Designing a minibinder against a Burkholderiales thioredoxin domain-containing protein

The target is a thioredoxin domain-containing protein from Burkholderiales.

Target sequence: MMITRRHWIASLLLPAMPVPGKTPTFASNFEGAMLQDQEGRPFRLAALAGKSILYNFVYTGCSTVCPMQTRVLAEVQQGLAAKVRDQVHFVSVSLDPRNDSPMVLKAFALRMGADLAHWSFVTGRPSDIERVADQLRLFKATPEARRPDDHATSLWLADREGRLIQRYPGNPPDPARLVSELTQLQTLALPR

Starting binder: MLTEKEEAIEFLKYLKKNYLIAFRVAHAEKGILFSDGDDPDKAILKYAEPISKSPLYKKLKSQ

Structure prediction before any mutation:
């Protein structure tokens, strides 16, 4: 089943869902996962309810792509007006949880210039991370051939209701585009 | 006089041109995710009718 099959019109193998038009959230890929943030605290995506979220996937042992991507995302974060930055949260999930402890993730985040008030670096049980990676098809190779540097570099943007609205290229990210589109999303969602 | 579907097509074209994030959010409400390389005009034609019935579309249209 492809991502486009998440729209309501017909899981032809299942009866119509009881609540037509209800959209799965990107966060649903993490259901059941035992996650921790860079402070070693239990991480709950529900605590970010009401924020727009930009997701990416990292491992700290990467020599080039992940440091570059994370530095560019830190530039995006700094480029947001304060009002927008307060309403946008970045979530970076480790794909190498055996080596990326909370302390290792925090050191990496600070070295890359991340503002941790609005950015969570997340790790978890290896089996949970592996399941999430499989659901999102983050690796090109089979499990037996996987290497940490063989993963998708895409960025995923979810709106304040958790709906996944755009997938961006992330090698390299486009900082001007991301600042502009995160700002537009926040403007759309401002309460009246 | 335009049908409801035809009105939705025109409004979604307007959003694509002038308010791209609203365009994407209207589609996301129906579970449609864009990536670079997708053809937004094909999405408009395919999804305008179901989008026209959504609460978000009606809110955007009334503004």
């Amino acid at each position: 089943m492809m991502i486009t099959r998440r729209h309501w019109i017909a899981s032809l193998l299942l009866p119509a869902m009881p609540v037509p038009g209800k959209t799965p959230t990107f966060a649903s890929n993490f259901e059941g996962a035992m996650l921790q943030d860079q402070e070693g605290r239990p991480f709950r995506l529900a605590a970010l309810a009401g924020k727009s979220i930009l997701y990416n996937f990292v491992y700290t042992g990467c020599s080039t792509v992940c440091p570059m991507q994370t530095r560019v995302l830190a530039e995006v974060q700094q480029g947001l007006a304060a009002k927008v930055r307060d309403q946008v949260h970045f979530v970076s999930v480790s794909l190498d949880p055996r080596n990326d402890s909370p302390m290792v993730l925090k050191a990496f985040a600070l070295r890359m210039g991340a503002d941790l008030a609005h950015w969570s670096f997340v790790t978890g049980r290896p089996s949970d991370i592996e399941r999430v990676a499989d659901q999102l098809r983050l690796f090109k190779a089979t499990p037996e051939a996987r290497r940490p540097d063989d993963h998708a570099t895409s960025l995923w943007l979810a709106d304040r209701e958790g709906r996944l609205i755009q997938r961006y290229p992330g090698n390299p990210p486009d900082p001007a585009r991301l600042v502009s589109e995160l700002t537009q999303l926040q403007t759309l969602a401002l309460p009246r | 006089m335009l049908t409801e579907k035809e009105e939705a097509i025109e409004f979604l074209k307007y959003l694509k041109k002038n308010y791209l994030i609203a365009f994407r959010v209207a589609h996301a409400e129906k579970g449609i995710l864009f990536s670079d390389g997708d053809d937004p005009d094909k999405a408009i034609l395919k999804y305008a009718e179901p989008i026209s019935k959504s609460p978000l579309y009606k809110k955007l249209k009334s503004q």

All structures and binding outcomes here are computed predictions, not measurements.

The first candidate carries L33F. Binder Leu33 lies in a loop and packs against target Leu164, Ile165 and Gln166. For L33F, the model expects binding to rise. Phe33 keeps Leu164 and Ile165, while binder Phe34 gains a backbone hydrogen bond with target Ile165 and binder Ser35 settles against target Arg167. The benefit may come from better seating of the loop along this target strand. L33F is carried forward.

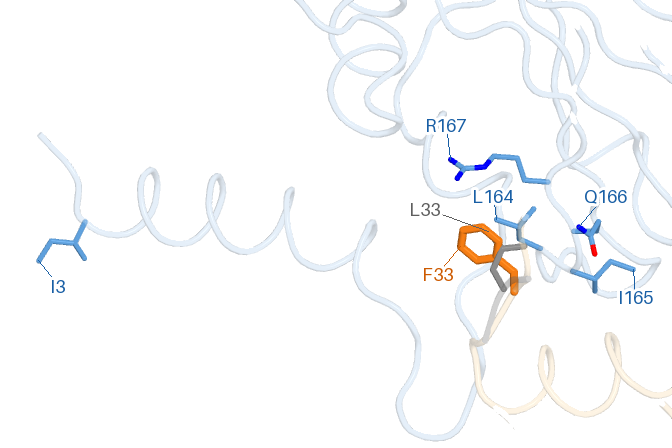
L33F near target Leu164, Ile165, Gln166 and Arg167, with the old side chain gray, the new one orange and target residues blue. These views use one predicted model apiece and draw its polar contacts as dashes; the text goes by what most predictions agree on, which may be fewer bonds.

Next is E29H, in the binder's second helix, where Glu29 grazes target Thr23 and Arg163. All told, the variant is predicted to bind much more weakly than the best design so far. The model cannot place it on the target with confidence, so there are no reliable contacts to interpret. The mutation is dropped.

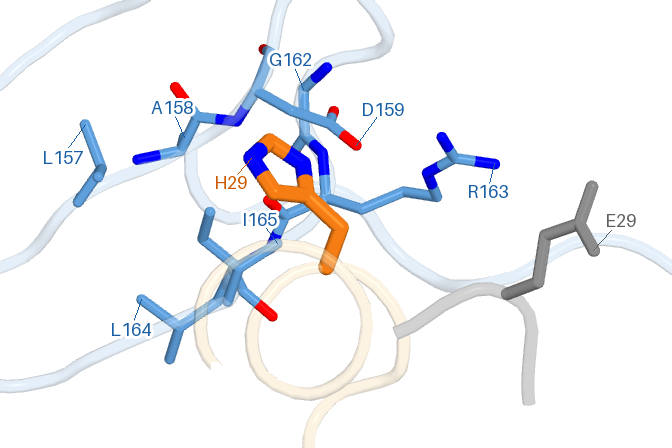
E29H laid onto the earlier design's pose, near target Asp159, Arg163, Leu164 and Ile165.

K59F changes a lysine in the binder's fourth helix that only brushes target Pro191. The prediction is that K59F makes the binder bind better. The pose shifts, Phe59 lies against target Ala189, Leu190 and Pro191, and binder Leu56 also reaches Pro191. This nonpolar stretch probably suits a broad aromatic ring better than a charged, flexible chain. K59F is kept.

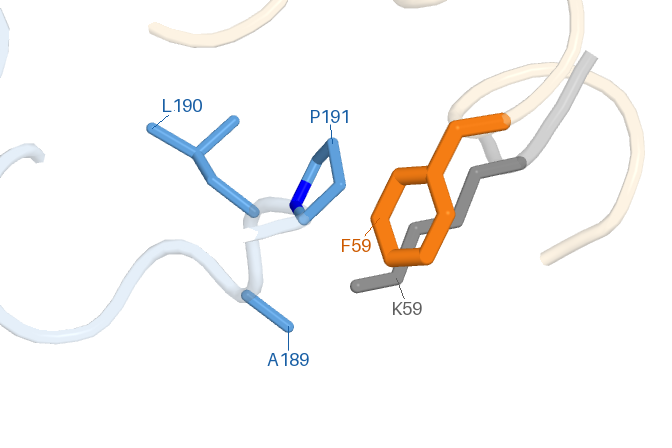
K59F beside target Ala189, Leu190 and Pro191.

In the same helix, K61Y replaces a lysine with no stable target contact. Consider its predicted effect, which is to worsen binding. In a shifted pose, binder Tyr61, Phe11 and Tyr14 all meet target Trp8. However, binder Ile21 loses target Glu181, and binder Phe59 loses target Ala189 and Leu190. The new aromatic contacts apparently do not repay the packing given up. Lys61 stays.

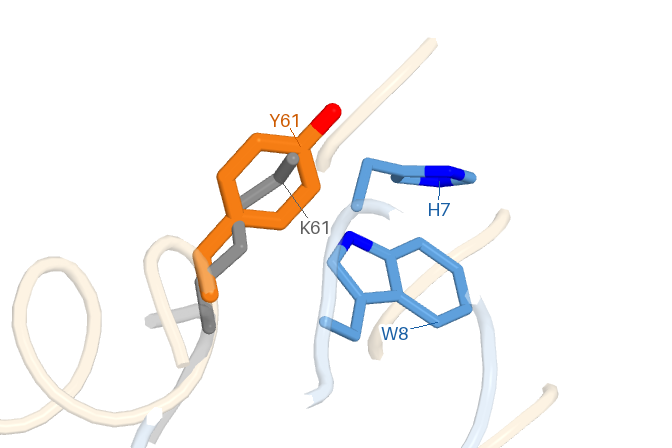
K61Y near target His7 and Trp8, with the old binder laid onto the new pose.

S35K alters a binder loop serine that hydrogen-bonds to target Arg167 and rests against it. In the model, S35K leaves the binder about as potent at binding as the best design so far. Lys35 keeps the packing without the hydrogen bond, which suggests that this bond contributes little. The mutation is not adopted.

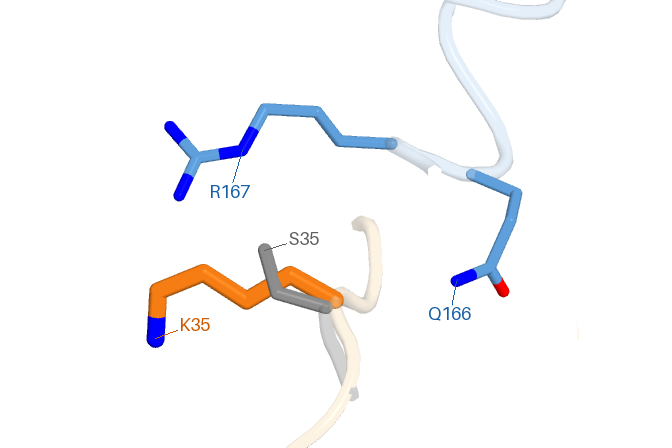
S35K near target Gln166 and Arg167, with the old binder laid onto the new pose.

E29W returns to binder Glu29, which in the current model has a backbone hydrogen bond with target Thr23. For E29W, binding is expected to fall sharply. The bond survives with Trp29, so the contacts do not explain the loss. Since histidine also fares badly, the position may favor an acid near target Arg163, or may tolerate rings poorly. Glu29 stays.

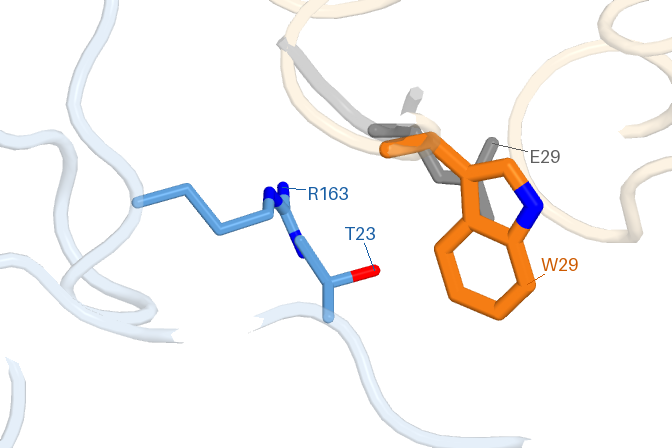
E29W near target Thr23 and Arg163.

The next candidate combines F33V and P40L. Binder Phe33 now lies against target Trp156, Leu164, Ile165 and Arg167, while Pro40, in the binder's third helix, has no lasting target contact. Overall, the double variant is predicted to bind more strongly. Val33 packs on target Leu164, Ile165 and Gln166, Leu40 makes no regular contact, and binder Ser35 stops packing on target Arg167. Valine favors an extended backbone, which could suit a loop running along a strand, and leucine could alter how the third helix begins. Neither is tested alone, so the credit cannot be assigned. Both are carried forward.

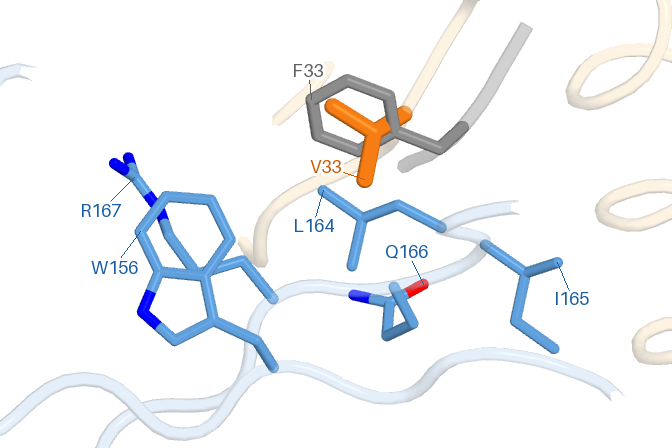
F33V among target Trp156, Leu164, Ile165, Gln166 and Arg167.

Another candidate pairs E29I with S35R. Binder Glu29 has its backbone hydrogen bond with target Thr23, and binder Ser35 hydrogen-bonds to target Arg167. The model reports that the pair makes binding far worse. Ile29 only skims Thr23 and target Arg163, and Arg35 brings a positive charge close to Arg167. Repulsion may contribute, but lysine is tolerated at 35 and both single replacements of Glu29 do badly, so E29I is the likelier cause, though it is not isolated. Neither is kept.

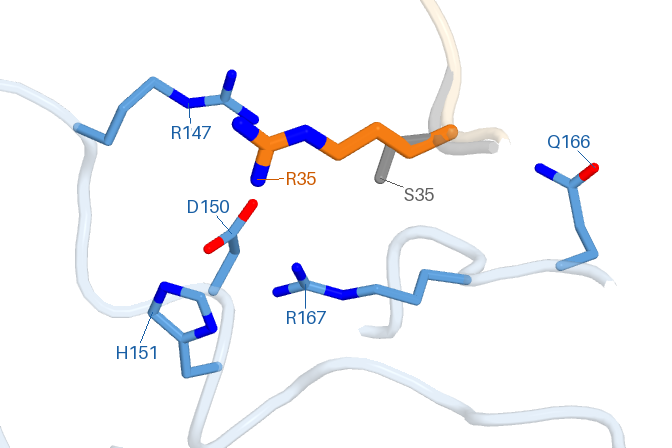
S35R near target Arg147, Asp150, His151, Gln166 and Arg167.

Y19D changes a loop residue just before the binder's second helix. Tyr19 touches target Leu188 in the starting design but has no consistent contact by this stage. This mutation tends to improve binding in the predictions. Asp19 makes only glancing contact with Leu188, too little to account for the gain. Aspartate often stabilizes the start of a helix, so the effect may lie within the binder. Y19D is kept.

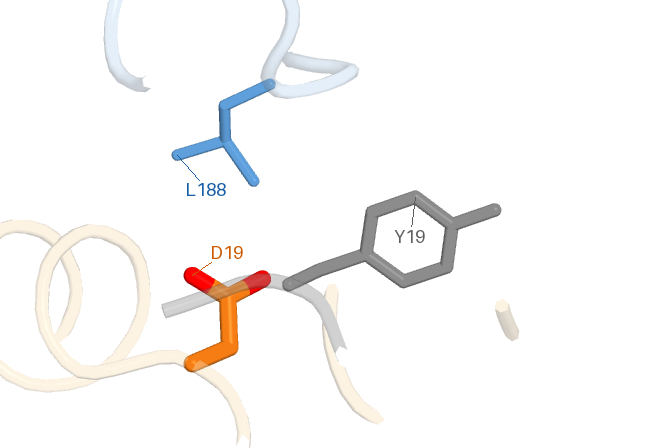
Y19D near target Leu188.

R24M replaces an arginine in the second helix. Binder Arg24 packs against and hydrogen-bonds to target Gln166 and forms a salt bridge with target Glu181, though it also sits near the positive target Arg177. The model suggests that R24M renders the binder far less potent at binding than the best design so far. The pose moves, and Met24 hardly reaches target Ile165 and Gln166. Methionine cannot reproduce the polar interactions, which seem to outweigh any repulsion from Arg177. Arg24 stays.

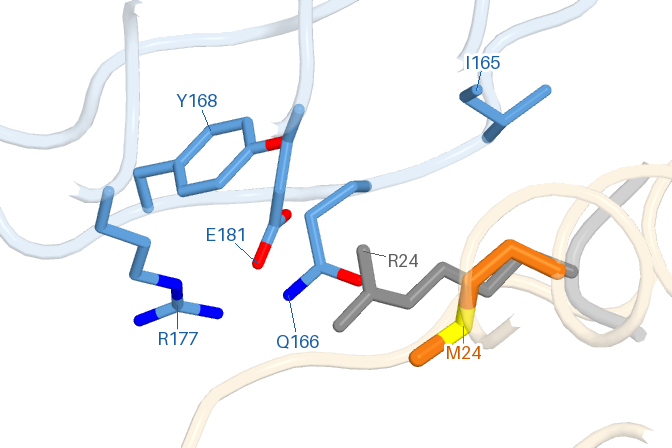
R24M among target Ile165, Gln166, Tyr168, Arg177 and Glu181.

F34E falls in the binder loop, where the backbone of Phe34 hydrogen-bonds with target Gln166 and with the backbone of target Arg167. For F34E, the model expects a steep drop in binding. No dependable pose emerges. Glutamate could in principle make the same backbone bonds, so the ring may be needed to hold the loop in shape. The mutation is dropped.

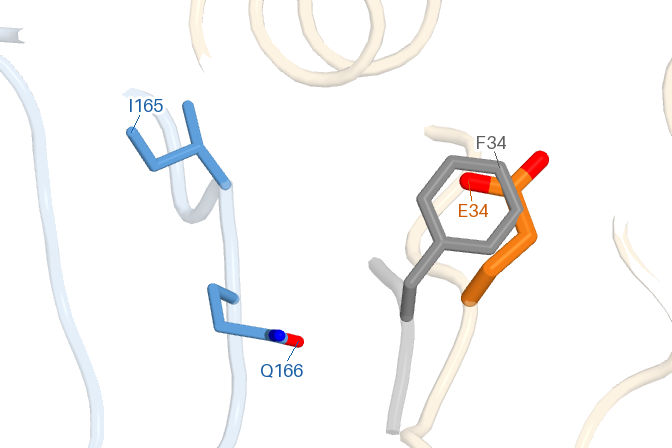
F34E near target Ile165 and Gln166.

I21Y enlarges binder Ile21, which sits in the second helix against Glu181, Gln184 and Leu185 of a target helix. Taken together, the predictions have this variant binding much more weakly. Tyr21 keeps those neighbors and adds target Leu188 and a hydrogen bond to the Glu181 backbone, and binder Val33 reaches target Arg167. But the pose shifts: binder Ala22 and Val25 lose Leu188, and binder Ala28 loses target Arg163. The larger side chain probably props the rest of its helix away from the target. Ile21 stays.

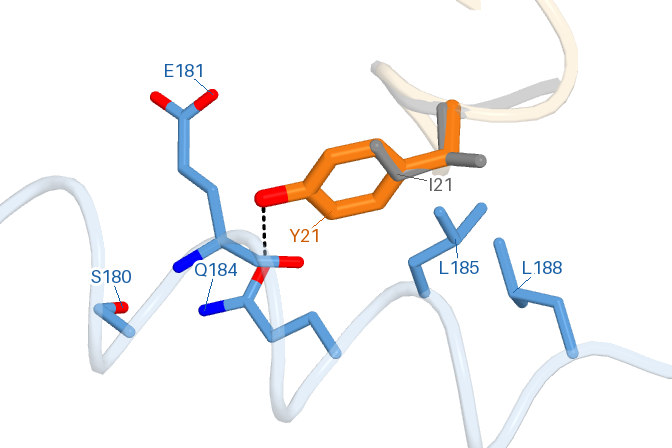
I21Y near target Glu181, Gln184, Leu185 and Leu188, with the old binder laid onto the new pose.

G31D changes a glycine in the loop after the binder's second helix, with no persistent target contact. By the model's account, G31D makes the binder bind far worse. Asp31 has no such contact either, so the interface offers no explanation. Glycine can adopt backbone angles that are costly for other residues, and the turn may depend on that. Gly31 stays.

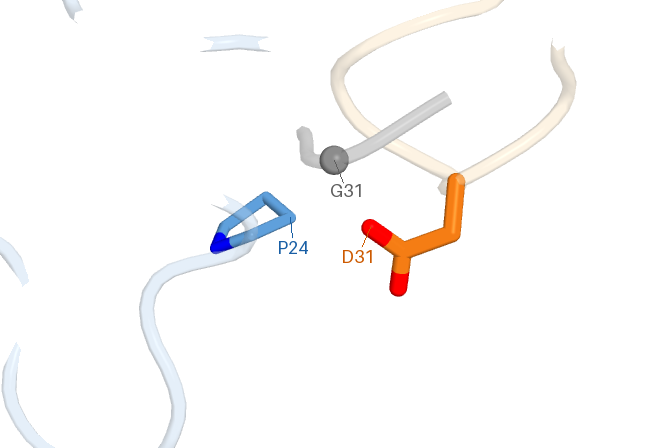
G31D near target Pro24.

F11Y adds a hydroxyl to Phe11, in the binder's first helix, which does not reliably touch the target. Its computed effect is to improve binding. Tyr11 also stays off the interface, but the pose shifts and binder Phe34 regains the backbone hydrogen bond with target Ile165, which had lapsed in the intervening designs. The benefit is probably indirect, through how the binder presents its loop. F11Y is carried forward.

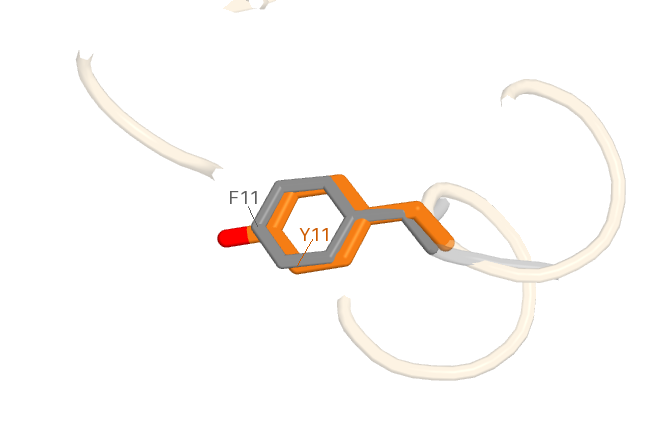
F11Y, with no target residue close enough to be drawn.

Also in the first helix, A8H replaces an alanine without a stable target contact. Relative to the best design so far, A8H is predicted to leave the binder much less potent at binding. His8 forms no lasting contact, and the pose changes. Binder Asp36 gains target Pro169, but binder Ala28 loses target Arg163, binder Leu56 loses target Pro191, and the backbone bond between binder Phe34 and target Ile165 disappears. The bulkier residue may disturb the binder's own packing. Ala8 stays.

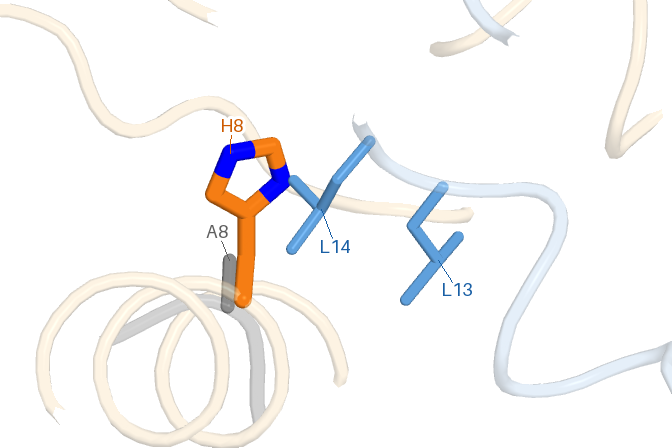
A8H near target Leu13 and Leu14, with the old binder laid onto the new pose.

F59M revisits binder Phe59, which covers target Ala189, Leu190 and Pro191. For F59M, predicted binding falls a long way. In a shifted pose, Met59 reaches only Pro191, and binder Leu56 loses its contact there. A nonpolar chain alone seems insufficient, and the ring's breadth and rigidity probably matter. Phe59 stays.

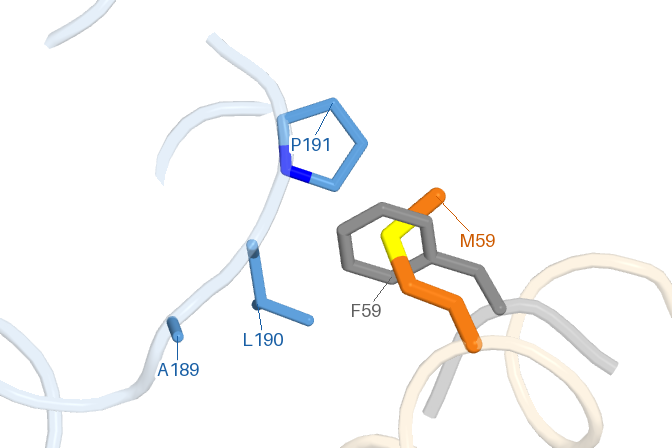
F59M beside target Ala189, Leu190 and Pro191.

E4D shortens Glu4, near the binder's N terminus, which has no regular target contact. All told, the variant is expected to bind about as well as the best design so far. The pose moves, but Asp4 also makes no stable contact, as fits a mild change that preserves charge outside the interface. It is not adopted.

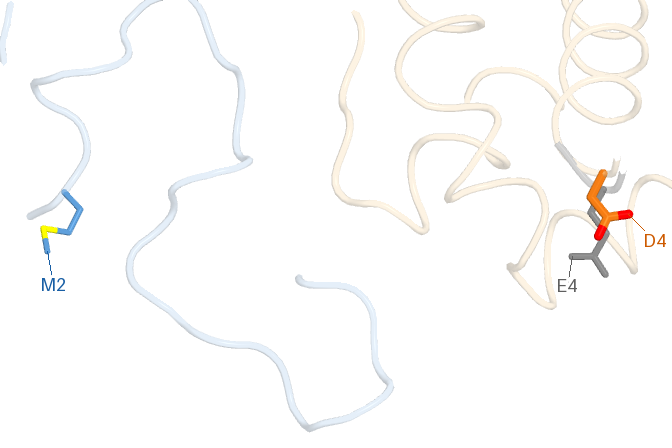
E4D near target Met2.

F59E puts an acid in place of binder Phe59 and its packing on target Ala189, Leu190 and Pro191. The prediction is that F59E makes binding far worse. The pose shifts and Glu59 keeps only Pro191. Binder Gln63 gains a hydrogen bond to the Ala189 backbone, while binder Phe34 loses its backbone bond with target Ile165. Like lysine and methionine, glutamate appears unable to cover this patch as the ring does. The mutation is dropped.

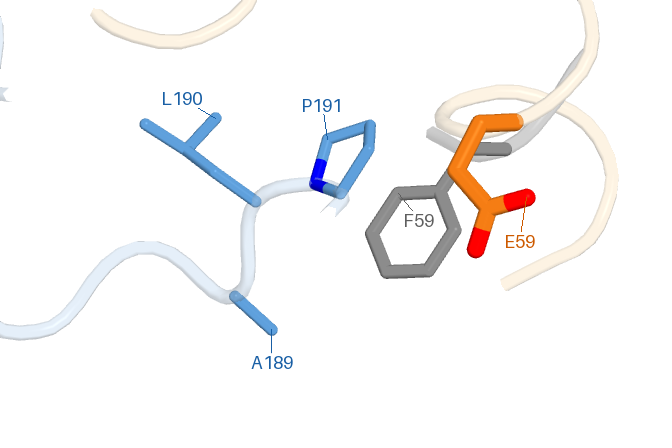
F59E beside target Ala189, Leu190 and Pro191.

The best design overall is the F11Y candidate, which differs from the start by F11Y, Y19D, L33V, P40L and K59F. It is predicted to bind far better than the starting binder, and its interface is modelled with confidence.

Final binder: MLTEKEEAIEYLKYLKKNDLIAFRVAHAEKGIVFSDGDDLDKAILKYAEPISKSPLYKFLKSQ

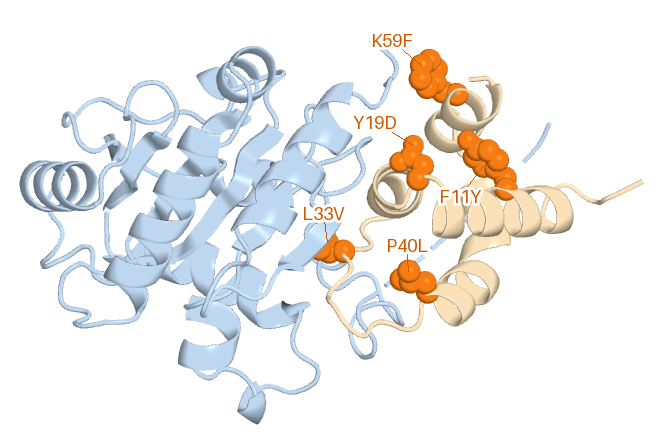
The final complex, with the target pale blue, the binder pale orange and the side chains that differ from the start as orange spheres.

The predictions favor a binder that holds three parts of this target. Against the target helix and adjoining Leu188, they favor compact nonpolar side chains at binder Ile21, Ala22 and Val25, with binder Arg24 linking target Glu181 to Gln166. Along the target strand from Ile165 to Arg167, they favor backbone pairing by binder Phe34, flanked by nonpolar packing from binder Ala28 and Val33, with binder Asp36 forming a salt bridge to target Arg177. At target Ala189 to Pro191, they favor an aromatic ring at binder position 59, supported by Leu56.

The predictions also favor keeping binder Glu29, Gly31 and Ala8, along with Tyr11, Asp19 and Leu40, the last tested only together with Val33. Binder positions 4 and 35 tolerate aspartate and lysine, respectively. They argue against bulk at binder positions 8 and 21, removing the charge at 24, an acid at 34, flexible chains at 59, and new contacts, such as those to target Trp8, that come at the expense of existing packing.